Substitutions in a minibinder against an Activator of Hsp90 ATPase homologue 1/2-like C-terminal domain-containing protein

A tyrosine projecting from a strand met a cluster of aromatic binder side chains at the modelled site on the target, an Activator of Hsp90 ATPase homologue 1/2-like C-terminal domain-containing protein. All structures and binding effects described here were predicted by computation, and none was measured.

Target sequence: MTKALNLNVPVDTLAMEFTREFDAPVAALFRAHAEPDLVKQWLGPYGLEMTIDRWDFHTGGGYRYVHSRDGENYRFNGVFHTVRPNEFVIQTFEFEGAPDMVNIEFMWFEDLGGGRSRLRGRSICPNTEARDALLSSGMEGGMTEGYERLDALLPKL

Starting binder, 94 residues: MSEAERRALREVLRVLSDYLDDPDADPEEAIERLREAMRKYPTGGPDSPTGEPPTYLDSVMAFFFYQSFFLKEKDAPRLFRDVKDLLERYARSQ

Here is the predicted structure of the unmutated complex.
């Protein structure tokens, strides 16, 4: 399925890898990650309110946001180590409910031609405890919903 | 492990087992019972009245509650079992 999230979790590593294709040019896909007003519209599962405290999307920048629903708050932060326009991002990811369990994430923005693109990602956990906690959470479902929301956003860019 | 964490973990494991052992169990009801268990025996975390850093139990349950907002019913037995297995391993390591 060309637009389905493909998640691979190699059992002998601390890595989680994914790919997702989009019916949009790579520049639009990248822009949707770069601009906080756009990020707020798609990042995360349906039905959660997103509040962005910081989104400094450049090499040496960082981010913090909160997903909220029914009085519950789930807080996330990271740094943007490398931001290469339309091409590549290295960032960190920390869920503040699990402090110091910081993942390093690599995201490749790939041009497929014909107005299509692919996002390829790799997230590396710091240890097995962090990997186990994240995997048992069902994170694939939230990612799937977020990229469906992104599918709806991309034609409007 | 503190006495509060021990009590919270015991209650969490009981609720998870009750869900998995009952073919008619409602996952939304089970999730609410899990939230009640964590409130009854406060341990740690950013919203905890204790002011303590989160324990591993706190972190695992925080991830679980986050994903519960997008949990599809067909996936619930697997996800409940995965978190139960993880917490049982944690309990044994203590």
């Amino acid at each position: 399925m060309t637009k389905a999230l493909n998640l691979n979790v190699p059992v002998d590593t601390l890595a989680m890898e994914f790919t997702r294709e989009f019916d949009a040019p790579v520049a639009a896909l990248f822009r949707a990650h770069a601009e906080p007003d756009l990020v707020k519209q798609w990042l995360g599962p349906y039905g959660l309110e997103m509040t962005i405290d910081r989104w400094d999307f450049h090499t040496g920048g960082g981010y913090r946001y909160v997903h909220s629903r029914d009085g519950e708050n789930y807080r996330f932060n990271g740094v943007f180590h490398t931001v290469r326009p339309n091409e590549f991002v290295i960032q960190t990811f920390e869920f503040e409910g699990a402090p110091d369990m910081v993942n390093i994430e690599f995201m490749w923005f790939e041009d497929l031609g014909g107005g299509r693109s692919r996002l390829r990602g790799r997230s590396i956990c710091p240890n097995t405890e962090a990997r186990d906690a994240l995997l048992s959470s069902g994170m694939e479902g939230g990612m799937t919903e977020g990229y469906e929301r992104l599918d709806a956003l991309l034609p409007k860019l | 492990m503190s006495e509060a964490e021990r009590r919270a973990l015991r209650e969490v494991l009981r609720v998870l087992s009750d869900y998995l052992d009952d073919p008619d169990a409602d996952p939304e009801e089970a999730i609410e019972r899990l939230r009640e268990a964590m409130r009854k025996y406060p341990t740690g975390g950013p919203d905890s009245p204790t002011g303590e850093p989160p324990t591993y139990l706190d972190s695992v349950m925080a991830f679980f509650f986050y994903q519960s907002f997008f949990l599809k019913e067909k996936d619930a037995p697997r996800l409940f079992r995965d978190v139960k297995d993880l917490l049982e391993r944690y309990a044994r390591s203590q």

Each trial modified the working design, meaning the best binder up to that point. Substituted residues belong to the binder, and the partners they contact belong to the target.

Trial 1. Proline 54, a loop residue resting against Pro99, was changed to methionine. Predicted binding was greatly reduced. Methionine retained Pro99 and reached Gly97, but binder Tyr56 lost Met101 and binder Phe63 lost Ala133. The rigid proline may have helped to position the adjoining helix 3.

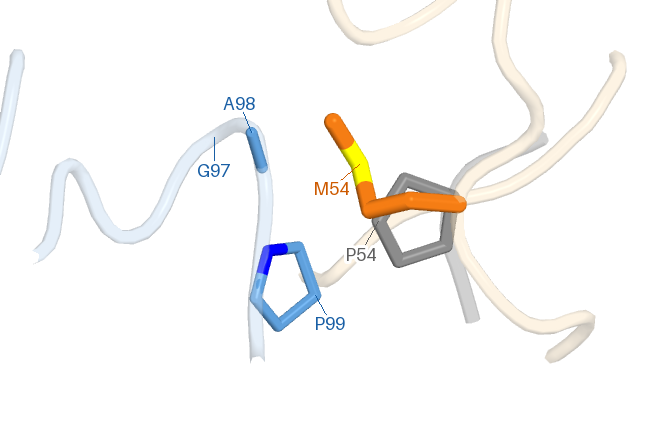
Proline 54 to methionine near Gly97, Ala98 and Pro99, with the old side chain gray, the new one orange and target residues blue. Each close-up shows one of several predicted models, with close polar atoms joined by dashes; only those that persist from model to model count as bonds in the text.

Trial 2. The substitutions were arginine 35 to aspartate in helix 2 and aspartate 47 to histidine in a loop. The original residues formed salt bridges with Glu72 and Arg75, respectively. A large predicted loss followed, and the binder could not be placed reliably. Removing both charge pairs while setting an acid near Glu72 was a plausible cause.

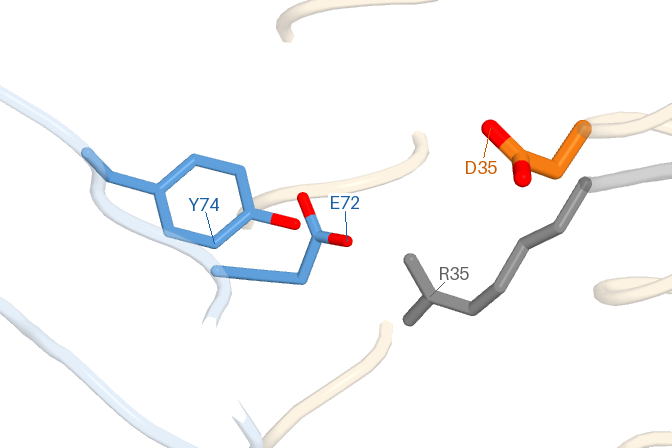
Arginine 35 to aspartate, with target Glu72 and Tyr74.

Trial 3. Alanine 62 to phenylalanine in helix 3 was paired with arginine 89 to histidine in helix 4. Alanine had touched Phe95, and arginine had formed a salt bridge with Asp132. The pair was predicted to be strongly deleterious. No dependable binding mode emerged, so crowding at Phe95 and loss of the charge pair both remained possible explanations.

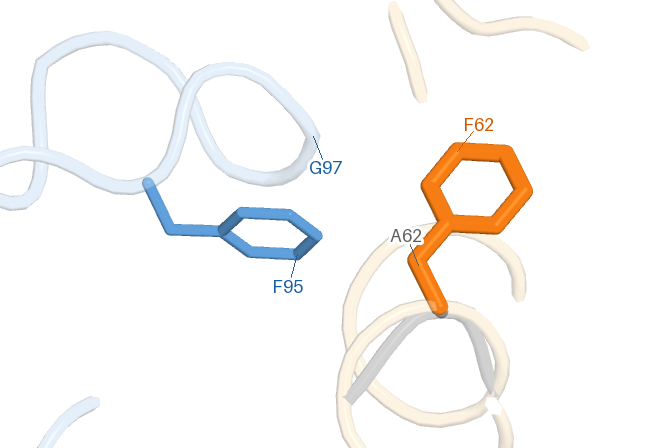
Alanine 62 to phenylalanine, with target Phe95 and Gly97.

Trial 4. Helix 3 received tyrosine 66 to tryptophan and phenylalanine 69 to valine. Tyrosine had hydrogen-bonded to His67 amid Leu48, Tyr74 and Phe76, while phenylalanine lay against Leu48, Arg69, Glu72 and Tyr74. Predicted binding was reduced. Tryptophan reached Phe93 and Phe95 but left Leu48 and His67; valine lost Glu72, although its backbone bonded to Arg69. The new contacts apparently did not compensate for those given up.

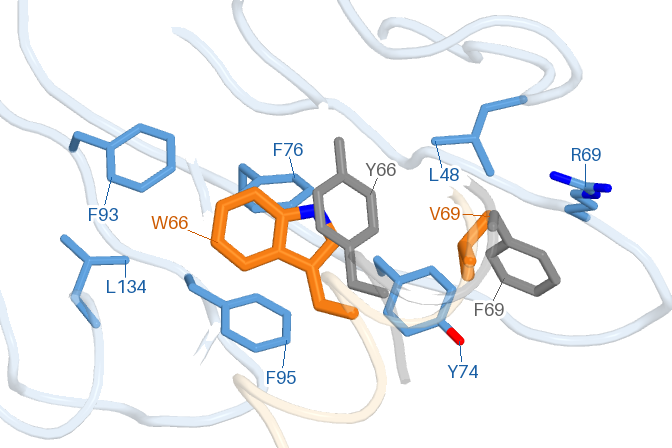
Tyrosine 66 to tryptophan and phenylalanine 69 to valine, with target Leu48, Arg69, Tyr74, Phe76 and Phe95.

Trial 5. Helix 4 carried leucine 79 to methionine, leucine 86 to tyrosine and arginine 89 to valine. Leu79 had grazed Ser136 and Gly138, Leu86 had rested on Asp132, and Arg89 had paired with that same acid. The set was predicted to destabilize the complex severely, and its geometry was uncertain. As in trial 3, removal of the Asp132 salt bridge may have contributed.

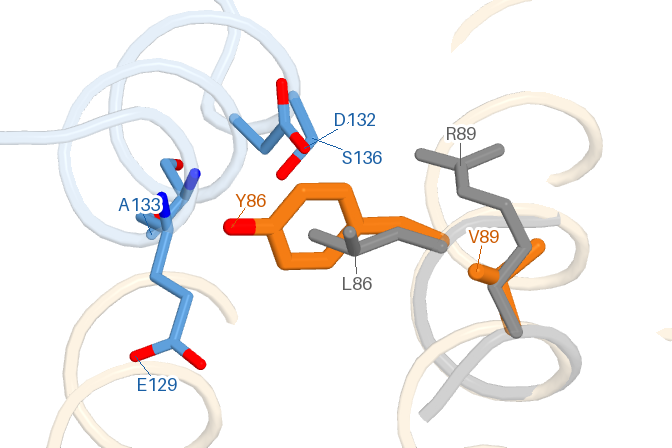
Leucine 86 to tyrosine and arginine 89 to valine, overlaid on the earlier pose near target Asp132, Ala133 and Ser136.

Trial 6. Tyrosine 56 to arginine accompanied phenylalanine 70 to histidine, at opposite ends of helix 3. Tyrosine had contacted Met101, Glu129 and Ala133 and bonded to the Glu129 backbone; phenylalanine had covered Pro45, Gly141, Gly142 and Glu145. Predicted binding was essentially unchanged. Arginine only brushed Glu129, whereas histidine kept its predecessor's partners and added a hydrogen bond to the Gly142 backbone. Opposing effects may have cancelled.

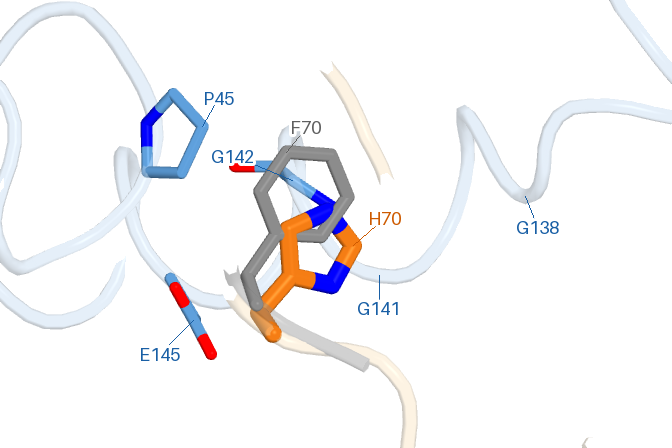
Phenylalanine 70 to histidine, with target Pro45, Gly141, Gly142 and Glu145.

Trial 7. Phenylalanine 63 to leucine in helix 3 was combined with aspartate 82 to asparagine in helix 4. The ring had sat among Phe95, Ala98, Ala133, Leu134 and Ser137, and the aspartate had scarcely reached Ser136. The combination was predicted to be neutral. Leucine retained Phe95, Ala133 and Leu134, and asparagine settled against Ser136, suggesting that this hydrophobic patch did not require an aromatic partner.

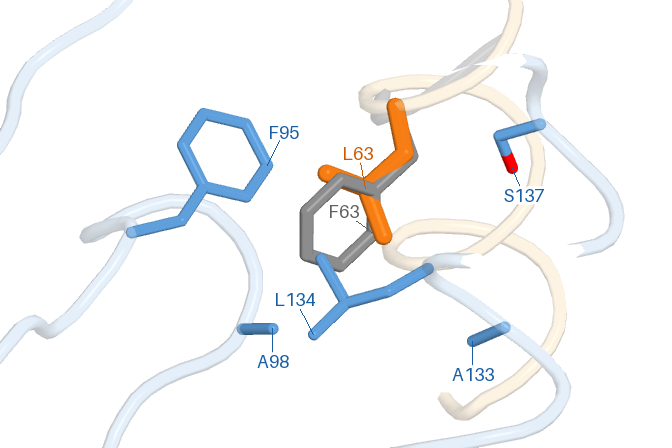
Phenylalanine 63 to leucine, with target Phe95, Ala133 and Leu134.

Trial 8. Aspartate 47 to asparagine and tyrosine 66 to threonine altered the loop partner of Arg75 and the helix 3 ring bonded to His67. Predicted binding fell sharply, leaving no trustworthy model of the complex. Asparagine lacks the charge and threonine the reach of the original residues, and either deficit could have been responsible.

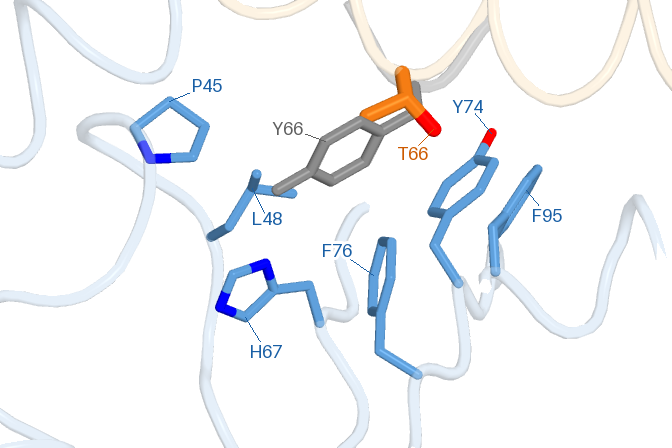
Tyrosine 66 to threonine, overlaid on the earlier pose near target Leu48, His67, Tyr74 and Phe76.

Trial 9. Serine 59 in helix 3, which touched Ala98 and hydrogen-bonded to the Gly97 backbone, was changed to threonine. There was no clear predicted gain or loss. Threonine gave up the hydrogen bond but reached Met101, so added nonpolar contact may have balanced the missing polar one.

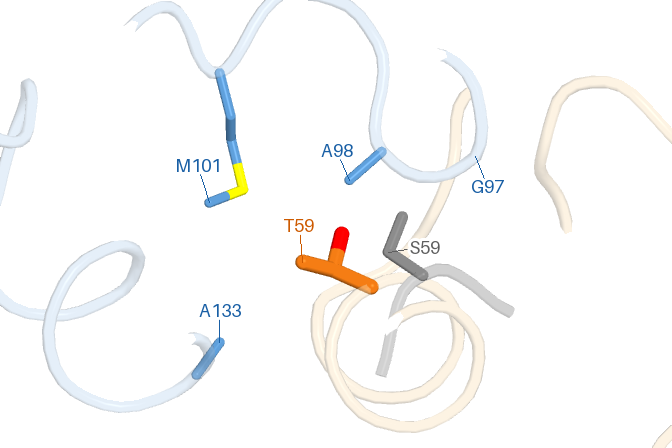
Serine 59 to threonine, with target Gly97, Ala98 and Met101.

Trial 10. Phenylalanine 63 to valine, at the patch around Phe95 and Leu134, was joined by leucine 86 to phenylalanine, beside Asp132. Predicted binding remained about the same. Valine touched only Phe95, the new ring lay on Ala133, and binder Tyr56 lost Met101 and Glu129. The contacts did not readily explain why this sparser interface was tolerated.

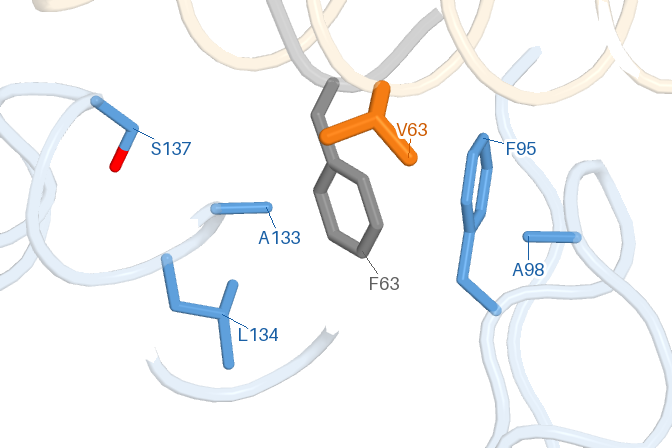
Phenylalanine 63 to valine, with target Phe95, Ala133 and Leu134.

Trial 11. Phenylalanine 70 to arginine replaced the ring lying over Pro45, Gly141, Gly142 and Glu145. The substitution was predicted to diminish binding. Arginine bonded to the Gly138 backbone but lost Gly142 and Glu145, forming no salt bridge. Glycines leave the backbone of a helix exposed, and a flat ring, including the histidine of trial 6, probably suited that surface better than a flexible chain.

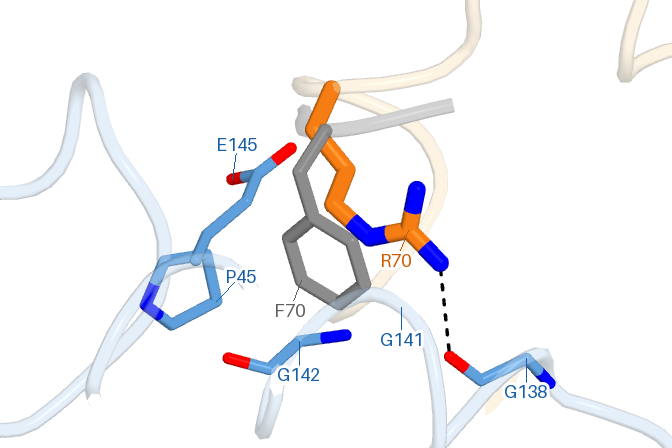
Phenylalanine 70 to arginine, with target Pro45, Gly138, Gly142 and Glu145.

Trial 12. Tyrosine 66, enclosed by Leu48, His67, Tyr74 and Phe76, was changed to serine. This substitution alone caused a large predicted loss, with no well-defined placement of the binder. Serine was presumably too short to fill the space or reach His67 with its hydroxyl, consistent with the threonine variant in trial 8.

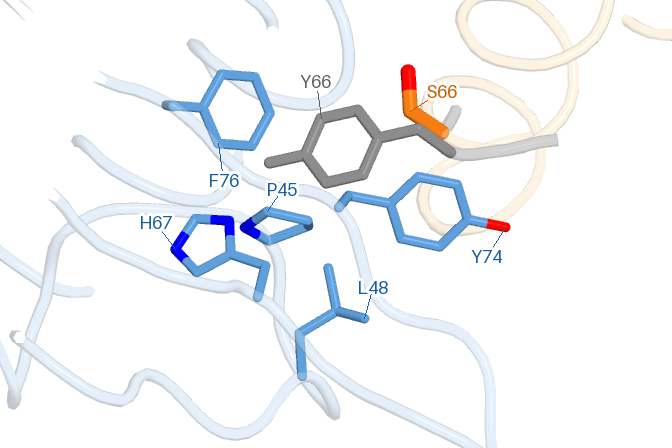
Tyrosine 66 to serine, overlaid on the earlier pose near target Leu48, His67, Tyr74 and Phe76.

Trial 13. Phenylalanine 63 to leucine was tested alone, replacing the ring among Phe95, Ala98, Ala133, Leu134 and Ser137. Predicted binding was improved, and the variant succeeded the starting binder as the working design. Leucine kept all those partners except Ala98 and may have fitted the patch more comfortably. Trial 7 differed only by Asn82, which apparently offset the benefit, though the contacts gave no firm reason.

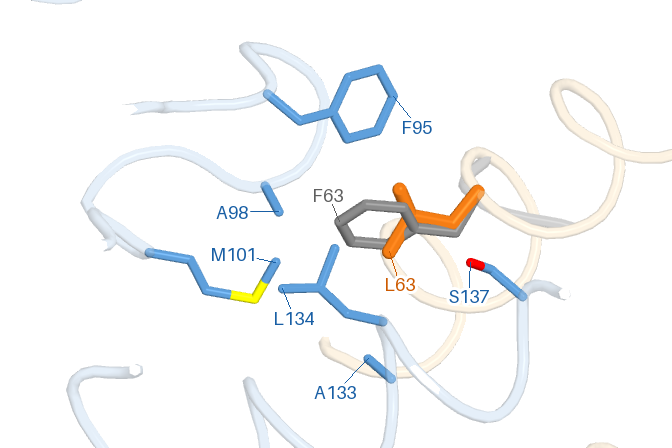
Phenylalanine 63 to leucine, with target Phe95, Ala133, Leu134 and Ser137.

Trial 14. The substitutions were aspartate 47 to tryptophan, tyrosine 56 to asparagine and phenylalanine 70 to leucine. Aspartate had paired with Arg75, tyrosine had engaged Glu129 and Ala133, and phenylalanine had covered Pro45, Gly141 and Gly142. Together they were predicted to be highly deleterious. No reliable structure resulted, and the loss of the salt bridge could not be separated from that of the rings.

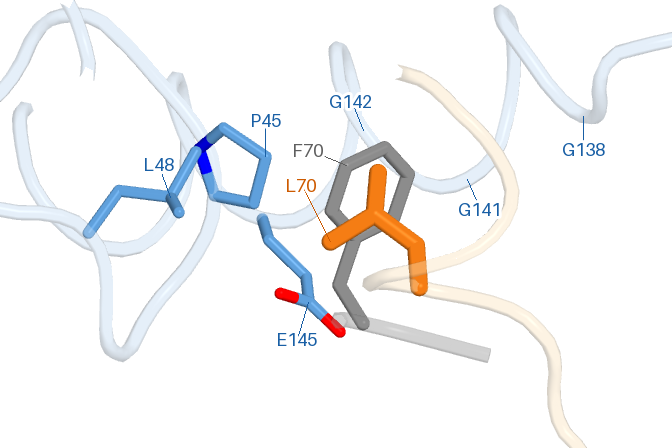
Phenylalanine 70 to leucine, with target Pro45, Gly141 and Gly142.

Trial 15. Serine 59 to isoleucine was paired with leucine 79 to valine. Serine had bonded to the Gly97 backbone beside Ala98, and leucine now rested on Gly138. The pair was predicted to boost binding, and both were carried forward. Isoleucine contacted Ala98 and Met101, while valine only skimmed Ser136. Isoleucine may have suited these nonpolar neighbours better than threonine had, although neither substitution was tested alone.

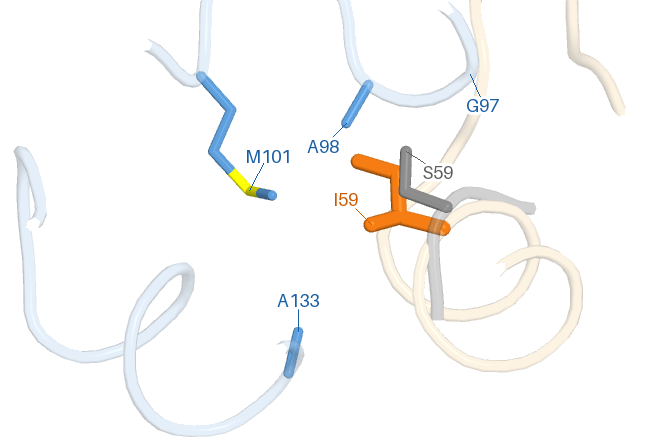
Serine 59 to isoleucine, with target Gly97, Ala98 and Met101.

Trial 16. Valine 15 to isoleucine in helix 1 accompanied leucine 63 to phenylalanine and glutamine 67 to serine in helix 3. Valine had no persistent target contact, leucine touched Phe95, Ala133 and Leu134, and glutamine lay against Ser137 and Gly138. The set was predicted to stabilize the complex and entered the working design. Ser67 hydrogen-bonded to the backbone and side chain of Ser137, the restored Phe63 added Ala98 and Met139, and Ile15 still lacked a steady partner. Binder Tyr66 also reached Met139, and binder Arg35 bonded to Tyr74. The small serine may have allowed a closer fit, but individual contributions were unresolved.

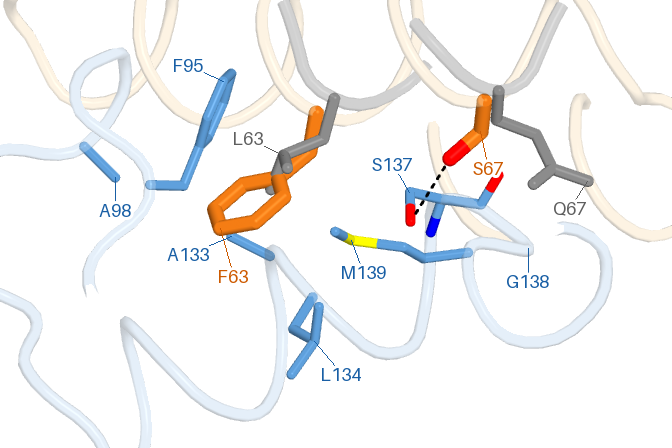
Leucine 63 to phenylalanine and glutamine 67 to serine, with target Phe95, Ser137 and Met139.

Trial 17. Tyrosine 56 to aspartate, serine 67 to arginine and lysine 72 to glutamine were introduced together. Tyrosine had bonded to the Glu129 backbone and serine to Ser137, while the loop lysine formed a salt bridge with Glu145. Predicted binding was greatly reduced, and the binder's position was uncertain. Repulsion near Glu129, crowding at Ser137 and the missing charge pair were all plausible causes.

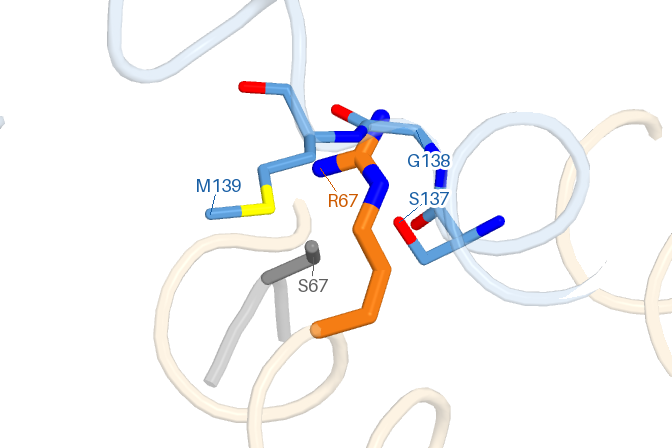
Serine 67 to arginine, overlaid on the earlier pose near target Ser137, Gly138 and Met139.

The best design overall came from trial 16, with a confidently modelled interface and a large predicted gain over the start. It carried valine 15 to isoleucine, serine 59 to isoleucine, glutamine 67 to serine and leucine 79 to valine.

Final binder sequence: MSEAERRALREVLRILSDYLDDPDADPEEAIERLREAMRKYPTGGPDSPTGEPPTYLDIVMAFFFYSSFFLKEKDAPRVFRDVKDLLERYARSQ

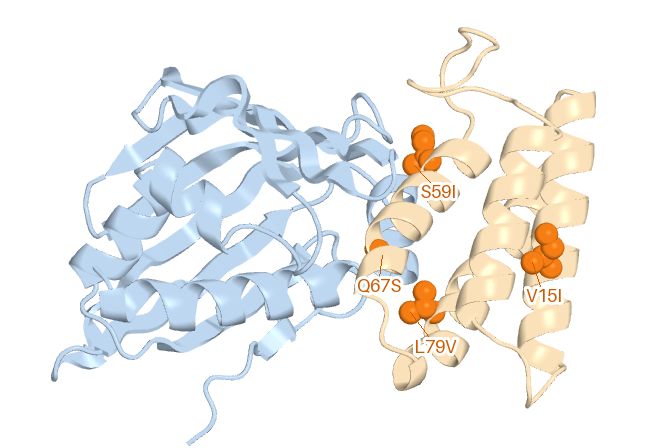
The final complex, with the target pale blue, the binder pale orange and side chains that differ from the start as orange spheres.

The predictions favored an interface built around binder helix 3. Position 66 was best served by tyrosine, which combined packing against target Leu48, Tyr74 and Phe76 with a hydrogen bond to His67, alongside binder Phe65 and Phe69. Position 70 favored a flat ring over the target's glycines. Position 63 suited a hydrophobic residue facing target Phe95 and Leu134: leucine was preferred in the starting background, while phenylalanine appeared in the best design. That design also placed nonpolar Ile59 against target Met101 and small, hydrogen-bonding Ser67 against target Ser137.

Around this core, the favored designs kept binder Pro54 and the salt bridges from binder Arg35, Asp47, Lys72 and Arg89 to target Glu72, Arg75, Glu145 and Asp132, respectively. Every variant that replaced one of these charged residues showed a large predicted loss, although always alongside other substitutions. The predictions argued tentatively against bulk at position 62 or arginine at 67, and most directly against methionine at 54, arginine at 70 and a short side chain at 66.